The target was a NUDIX hydrolase from Tolumonas, possibly a single domain of the full protein. Its site comprised several strands and neighbouring loops bearing aromatic, aliphatic and polar side chains. The starting design, a 63-residue minibinder, faced this surface with four strands.

Target sequence: MNRTDHFLSRFMLQKHHGEQSSKAPETRDAAVIIPLISRAEGWSVLFTQRSWQLRHHPGQVCFPGGRKDTSDTSLQMTGLRELEEELGIPSHQIQIIGELTGGQTLSGYHIHPYLARLHHPFTVSPAKAEVEAVFELPLELLLDTSNYQSLIIQRNNKPHKIIGLTVDNWFIWGATAKMLYQLAKQYG

Starting binder sequence: MEIRIEVDPGEVIYPDDKTENSVKTVEWREGGFIFTTRVEKEKLSDGRIRQREIYIIRPDESQ

Backbone model:
């Protein structure tokens, strides 16, 4: 029995941490979906790698998601719409189970992360213009805080801390690693 | 001053990747830093694609 066997129950028993009282009316709201998949060896999490041809953040490992548009009536709808556009997973195959603590990126996006269960059977059909690769990582490894590292870089004689994670030969950093680290500290 | 991280993700979902052997470097700037990623693809003798990635993060000295 790995330590993630009861993760879903523990998560569903806790209060949601995603609400922020100081949220401005953001023209730059974004939503991501963190898809949980039940596998024989335990829970896993689905990730995308951004296309190398994209202008911003090429090749970066992230969760499926994107910017809110005018057709979205909620940020949950934003996340579900982007998941279907990027990976071909229709919204009836995914069940949002809660919102995680979000934050603002250096680029000015306010990220709203939604943890969601992806039900079998499903098929991933990546949009080649946007997605370079799709892969899964075991939740057990993502919840292990010892897999995270602080990367210190000097700029203008001041240290800057970048959180990074290397798991199963994938490197995850920035906002994605930070969100995962917060989850790992709470449930790990 | 420079951070260098090398990973080997191995085989990924690439149903129609036609790259045999290639090296590609992408660079972008954000928050006072320059991010460089070098991706190397190698087609193995059994037809699989092995991908190796090198991440370089350095301060943007041009500000």
């Amino acid at each position: 029995m790995n330590r993630t066997d009861h993760f879903l129950s523990r998560f569903m028993l806790q209060k949601h941490h995603g609400e922020q009282s100081s949220k401005a009316p953001e023209t730059r709201d974004a939503a991501v979906i963190i898809p949980l998949i039940s596998r024989a060896e335990g829970w896993s999490v689905l990730f995308t790698q951004r296309s190398w041809q994209l202008r911003h953040h090429p090749g970066q490992v992230c969760f499926p998601g994107g910017r809110k548009d005018t057709s979205d009536t909620s940020l949950q709808m934003t996340g579900l719409r982007e998941l279907e556009e990027e990976l071909g997973i229709p919204s009836h195959q995914i069940q949002i189970i809660g919102e995680l603590t979000g934050g603002q990126t250096l680029s000015g996006y306010h990220i709203h992360p939604y943890l969601a269960r992806l039900h079998h059977p499903f098929t991933v059909s990546p949009a080649k213009a946007e997605v370079e690769a799709v892969f899964e990582l075991p939740l057990e490894l993502l919840l292990d805080t010892s897999n995270y590292q602080s990367l210190i870089i000097q700029r203008n004689n001041k240290p800057h801390k970048i959180i990074g994670l290397t798991v199963d030969n994938w490197f995850i950093w920035g906002a994605t690693a930070k969100m995962l680290y917060q989850l790992a500290k709470q449930y790990g | 001053m420079e951070i260098r991280i090398e990973v080997d993700p191995g085989e990924v979902i690439y149903p129609d990747d036609k790259t045999e052997n290639s090296v590609k470097t992408v660079e972008w700037r954000e928050g006072g830093f320059i991010f460089t990623t070098r991706v190397e693809k190698e087609k193995l003798s059994d037809g699989r694609i092995r991908q190796r990635e090198i991440y370089i993060i350095r301060p943007d000295e041009s500000q």

All structures and effects on binding were computed with a model, and none was measured. Each mutant was made from the best binder so far, termed the parent sequence. Residues belong to the binder unless assigned to the target.

G32L replaced a loop glycine whose backbone hydrogen-bonded to target R155. The modelled interaction lost strength against the parent sequence, and no reliable pose emerged. The loop may need a backbone conformation that glycine adopts more easily than leucine.

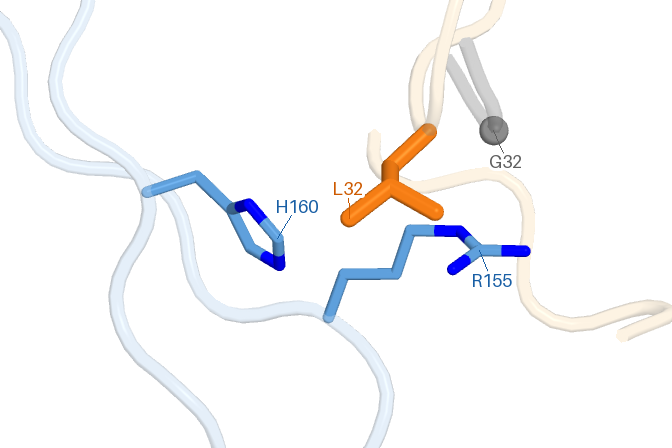
G32L laid onto the parent pose near target R155 and H160, with the old residue gray, the new one orange and target residues blue. The close-ups each come from a single predicted structure, whose polar contacts are dashed; the text follows the consensus of the predictions, so the two can differ.

I5N and I57Y altered isoleucines that lay against target F171 from strand 1 and target I162 from strand 4, respectively. The predicted outcome was a loss of affinity, with the binder's placement uncertain. A polar amide at position 5 or a bulky ring at 57 could each have disturbed nonpolar packing.

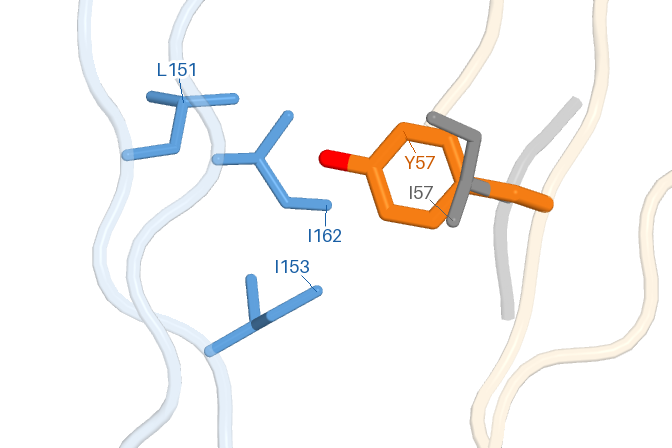
I57Y beside target L151, I153 and I162.

F33Y added a hydroxyl to a strand 3 ring nestled among target I153, R155 and H160. Binding was predicted to deteriorate. The new contacts could not be established, but the hydroxyl may have been crowded or buried without a partner.

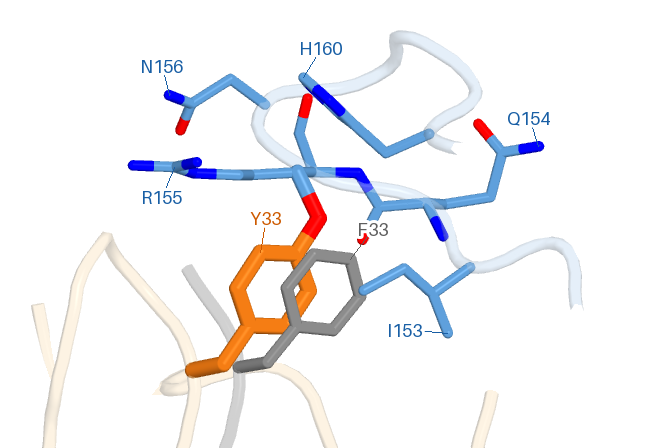
F33Y among target I153, R155 and H160.

I3G removed a strand 1 side chain that touched target L151 and I153, while Y55E replaced a strand 4 ring resting on target F171. The calculations pointed to lower affinity and left the complex poorly defined. Both mutations removed nonpolar surface, so either could have been responsible.

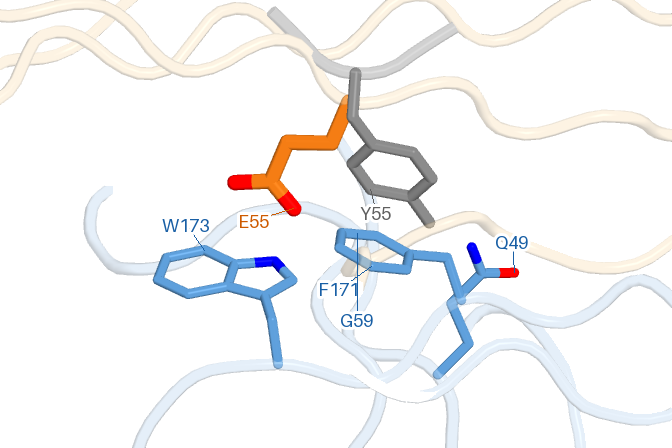
Y55E laid onto the parent pose near target Q49, G59, F171 and W173.

I5E put a carboxylate where isoleucine had met target F171. The target was expected to be bound worse than by the parent sequence. No dependable pose was obtained, although the cost of burying a charge against an aromatic ring offered a plausible reason.

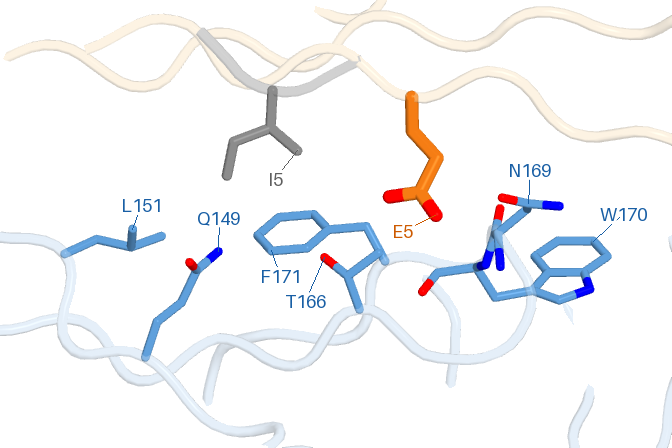
I5E overlaid on the parent pose near target L151, T166 and F171.

E30K reversed the charge of a strand 2 residue that hydrogen-bonded to target H57 and touched target L106. It came with F33V, which shortened the side chain facing target I153, R155 and H160. The modelled interface bound worse and had no settled geometry. Loss of the hydrogen-bond acceptor, the aromatic ring or both may have contributed.

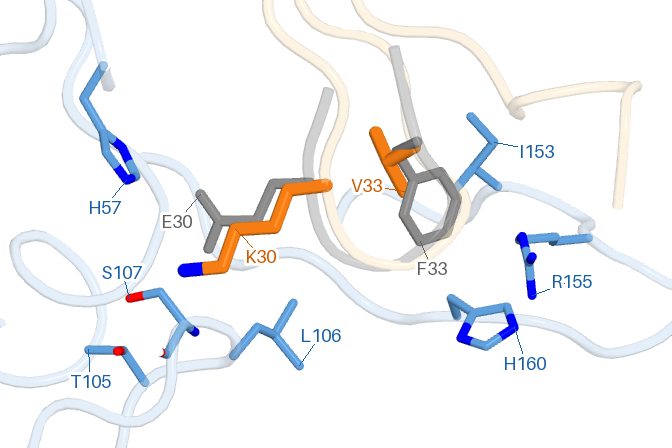
E30K and F33V laid onto the parent pose near target H57, L106, I153, R155 and H160.

I3M placed a flexible side chain at the contact with target L151 and I153, and E30H replaced the acid beside target H57 and L106. The computed interaction was weaker than that of the parent sequence. Without a trustworthy pose, altered packing at position 3 could not be distinguished from altered hydrogen bonding at 30.

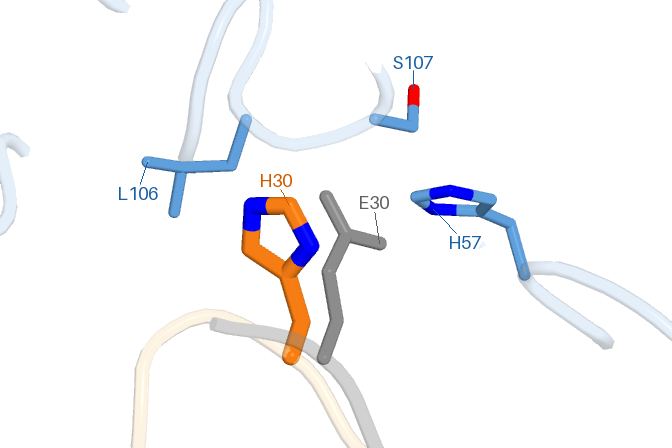
E30H overlaid on the parent pose near target H57, L106 and S107.

G32Q introduced a polar side chain at the glycine whose backbone bonded to target R155. A loss of affinity was predicted, and the binding mode was unclear. Since glutamine and leucine both fared worse despite differing in polarity, the loop probably favored having no side chain here.

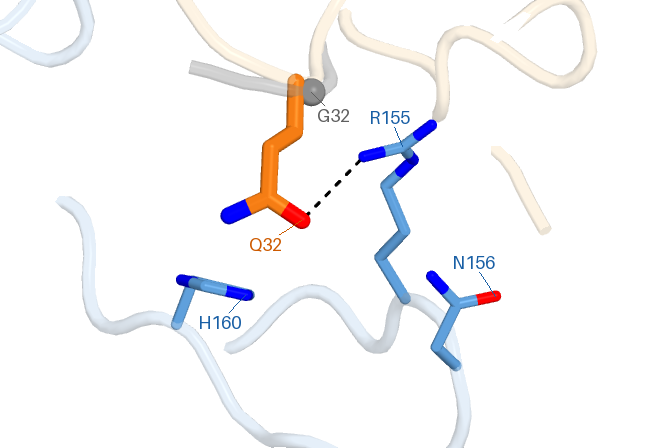
G32Q near target R155, N156 and H160.

E30Y exchanged the partner of target H57 and L106 for an aromatic residue, while R58L changed a strand 4 residue that only grazed target I153. Predicted binding deteriorated, with no convincing pose. The closer involvement of E30 made its loss the likelier cause, but the effects were not separated.

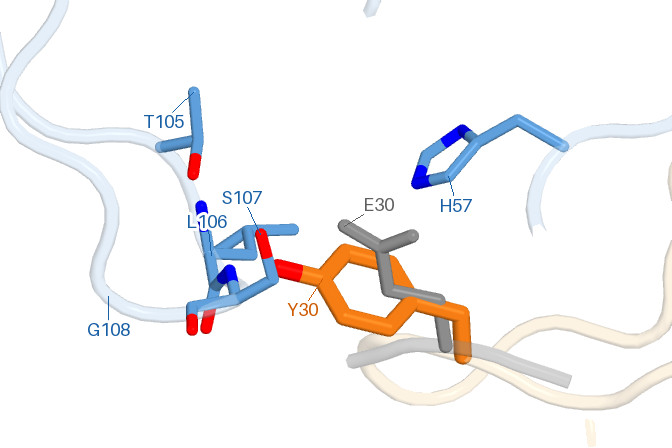
E30Y laid onto the parent pose near target H57, L106 and S107.

P9V replaced a strand 1 proline lying against target W170. The calculations suggested no real difference in affinity, and the parent sequence was retained. V9 touched target N169 instead. E30 gained packing with target H57 and a hydrogen bond to target S107, while F33 took over its contact with target L106. V12 left target W170, and K41 lost its salt bridge to target E132, so gains and losses may have cancelled.

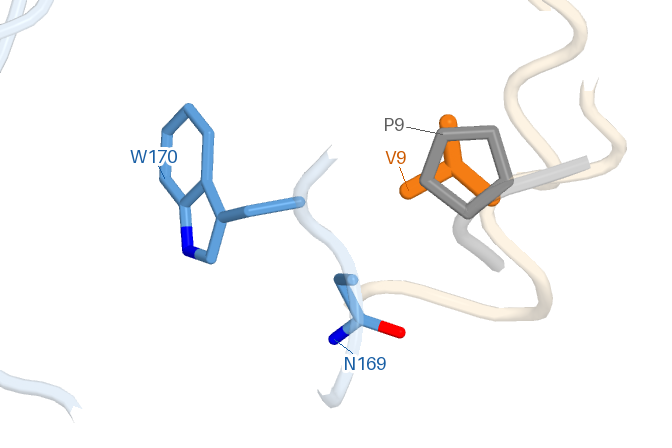
P9V near target N169 and W170, with the parent binder laid onto the mutant pose.

V26P altered a strand 2 valine that contacted target W52 and P58. The mutant was expected to bind the target less well than the parent sequence did, and could not be placed reliably. Proline lacks a backbone amide hydrogen and may have distorted this strand.

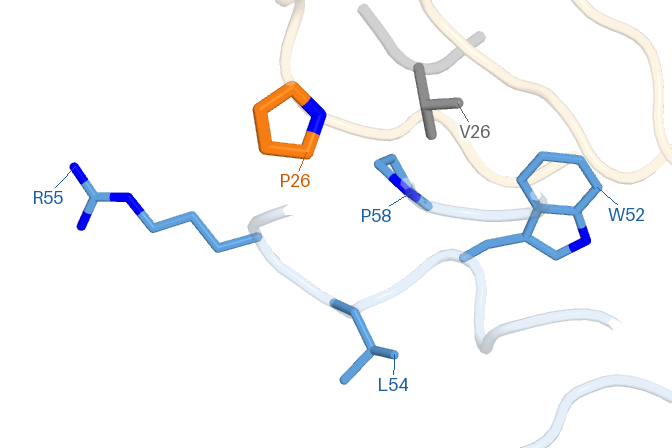
V26P overlaid on the parent pose near target W52 and P58.

E30L substituted a nonpolar side chain for the glutamate that bonded to target H57 and touched target L106. The interface bound worse in the model, and its arrangement was uncertain. This single mutation suggested that the polar interaction mattered, consistent with the losses in every double mutant that replaced E30.

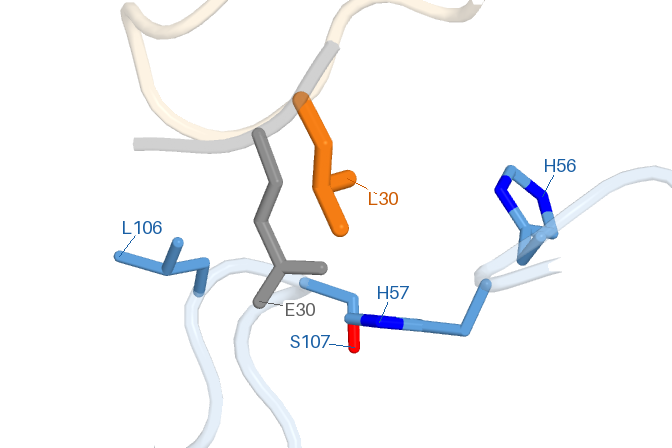
E30L beside target H56, H57, L106 and S107.

P9R put a long, positively charged side chain in place of the proline on target W170. The modelled interaction gained greatly in strength, and this mutant became the parent sequence. R9 still lay against target W170. Elsewhere, W28 reached target H56, T37 met target P58, and Y55 hydrogen-bonded to the backbone of target G59, while V12 and V26 parted from target W170 and W52, respectively. Arginine may have offered the tryptophan a cation–π interaction unavailable to proline or valine, although the wider adjustments could also have contributed.

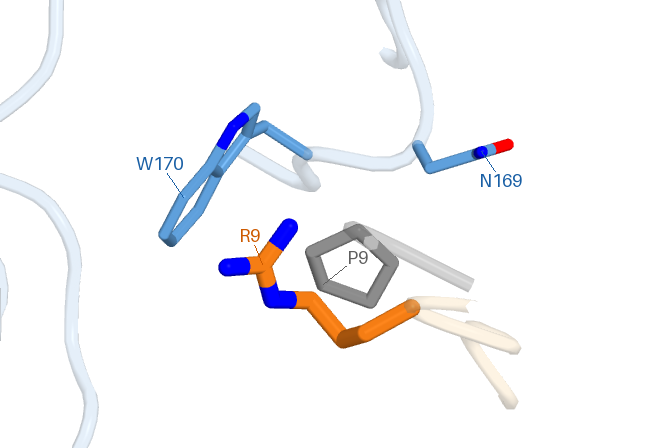
P9R beside target N169 and W170.

R9W replaced that arginine on target W170, and W28Q replaced a strand 2 tryptophan spanning target H56, H57 and P58. The predicted outcome was a large loss of affinity, without a credible pose. Removing either the charge at position 9 or the broad ring at 28 could have accounted for it.

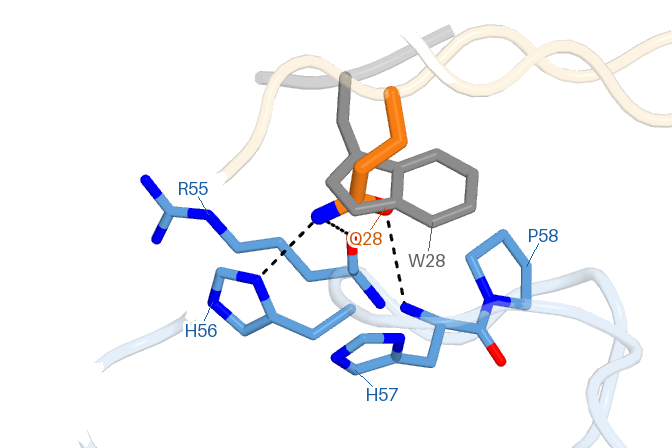
W28Q beside target H56, H57 and P58.

I5V trimmed the side chain on target F171, while G10Y changed a strand 1 glycine with no persistent target contact. Binding was predicted to improve, and both mutations were carried forward. V5 still met target F171, and Y10 made no lasting contact. R9 and E30 gained hydrogen bonds to the backbone of target N169 and S107, respectively, whereas V7 left target F171. Valine preserved the nonpolar character that asparagine and glutamate lacked, and tyrosine may have steadied the strand, but neither mutation was tested alone.

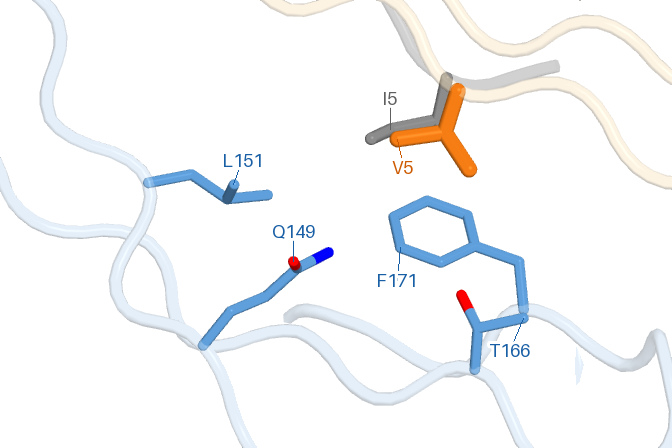
I5V near target L151, T166 and F171.

I3R and T37K introduced positive charges where I3 touched target L151 and I153 and where T37, on strand 3, touched target W52. The calculations indicated a loss of affinity. R3 kept target L151 but not I153 and hydrogen-bonded to the backbone of target I152. K37 kept target W52 and bonded to the backbone of target G59. Although V5, V7 and V26 gained packing, Y55 lost its bond to target G59, and E53 lost both its hydrogen bond to target Q49 and its contact with target W52. The new interactions apparently did not repay those displaced.

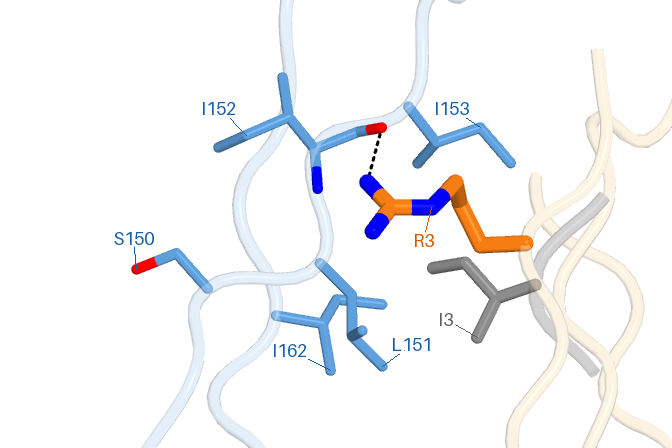
I3R beside target L151, I152 and I153.

Y55F removed the hydroxyl from a tyrosine that bonded to the backbone of target G59 and rested on target F171. The target was expected to be bound about as well as by the parent sequence, which was kept. F55 stayed against target F171 without the hydrogen bond, and V26 regained target W52. The ring therefore seemed more important than its hydroxyl.

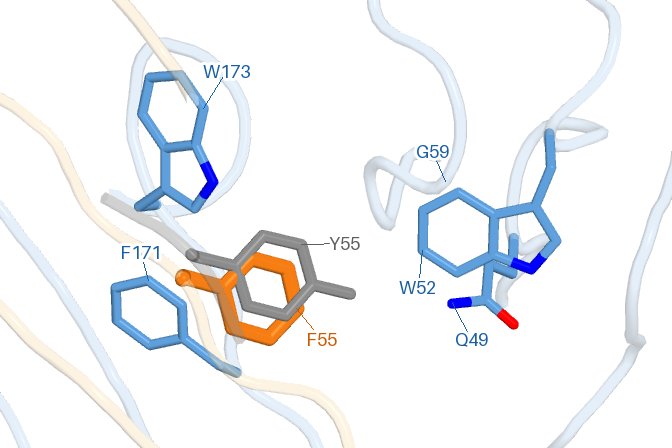
Y55F among target Q49, G59, F171 and W173.

E11Y changed a strand 1 residue lacking any stable target contact, and K24R changed a strand 2 lysine lying on target W52. The modelled interface bound better, and both mutations were retained. R24 remained on target W52, while Y11 only brushed target W170. V26 recovered its contact with target W52, and Y55 lost its bond to target G59. A flat guanidinium group may suit the tryptophan face, or tyrosine may favor the strand, but the contacts did not clearly explain the gain.

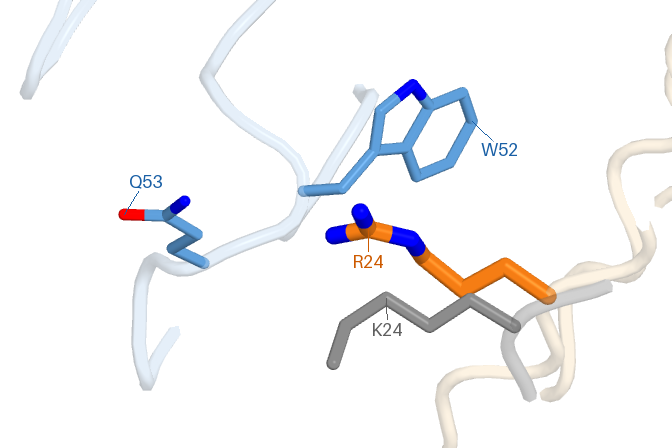
K24R beside target W52 and Q53.

The best design overall carried I5V, P9R, G10Y, E11Y and K24R. It was predicted to bind far better than the starting design, and its interface was modelled with confidence.

Final binder sequence: MEIRVEVDRYYVIYPDDKTENSVRTVEWREGGFIFTTRVEKEKLSDGRIRQREIYIIRPDESQ

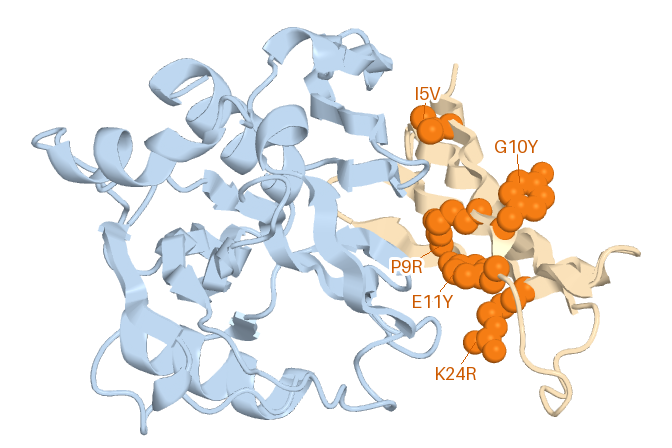
The whole final complex, with the target pale blue, the binder pale orange and side chains that differ from the start as orange spheres.

Taken together, the predictions favored a binder that covered target L151, I153, I162 and F171 with aliphatic residues at positions 3, 5 and 57 and an aromatic ring at 55, whose hydroxyl appeared dispensable. They also favored phenylalanine at 33 against target I153, R155 and H160, glycine at 32, glutamate at 30 beside target H57, and valine over proline at 26. Arginine at 9, against target W170, gave the only predicted gain traceable to one mutation. Support for tryptophan at 28 against target H57 and P58, arginine at 24 on target W52, tyrosines at 10 and 11, and isoleucines at 3 and 57 came only from paired mutations. The predictions argued against placing charge on the nonpolar patch, adding a hydroxyl at 33 or a side chain at 32, and giving up the carboxylate at 30.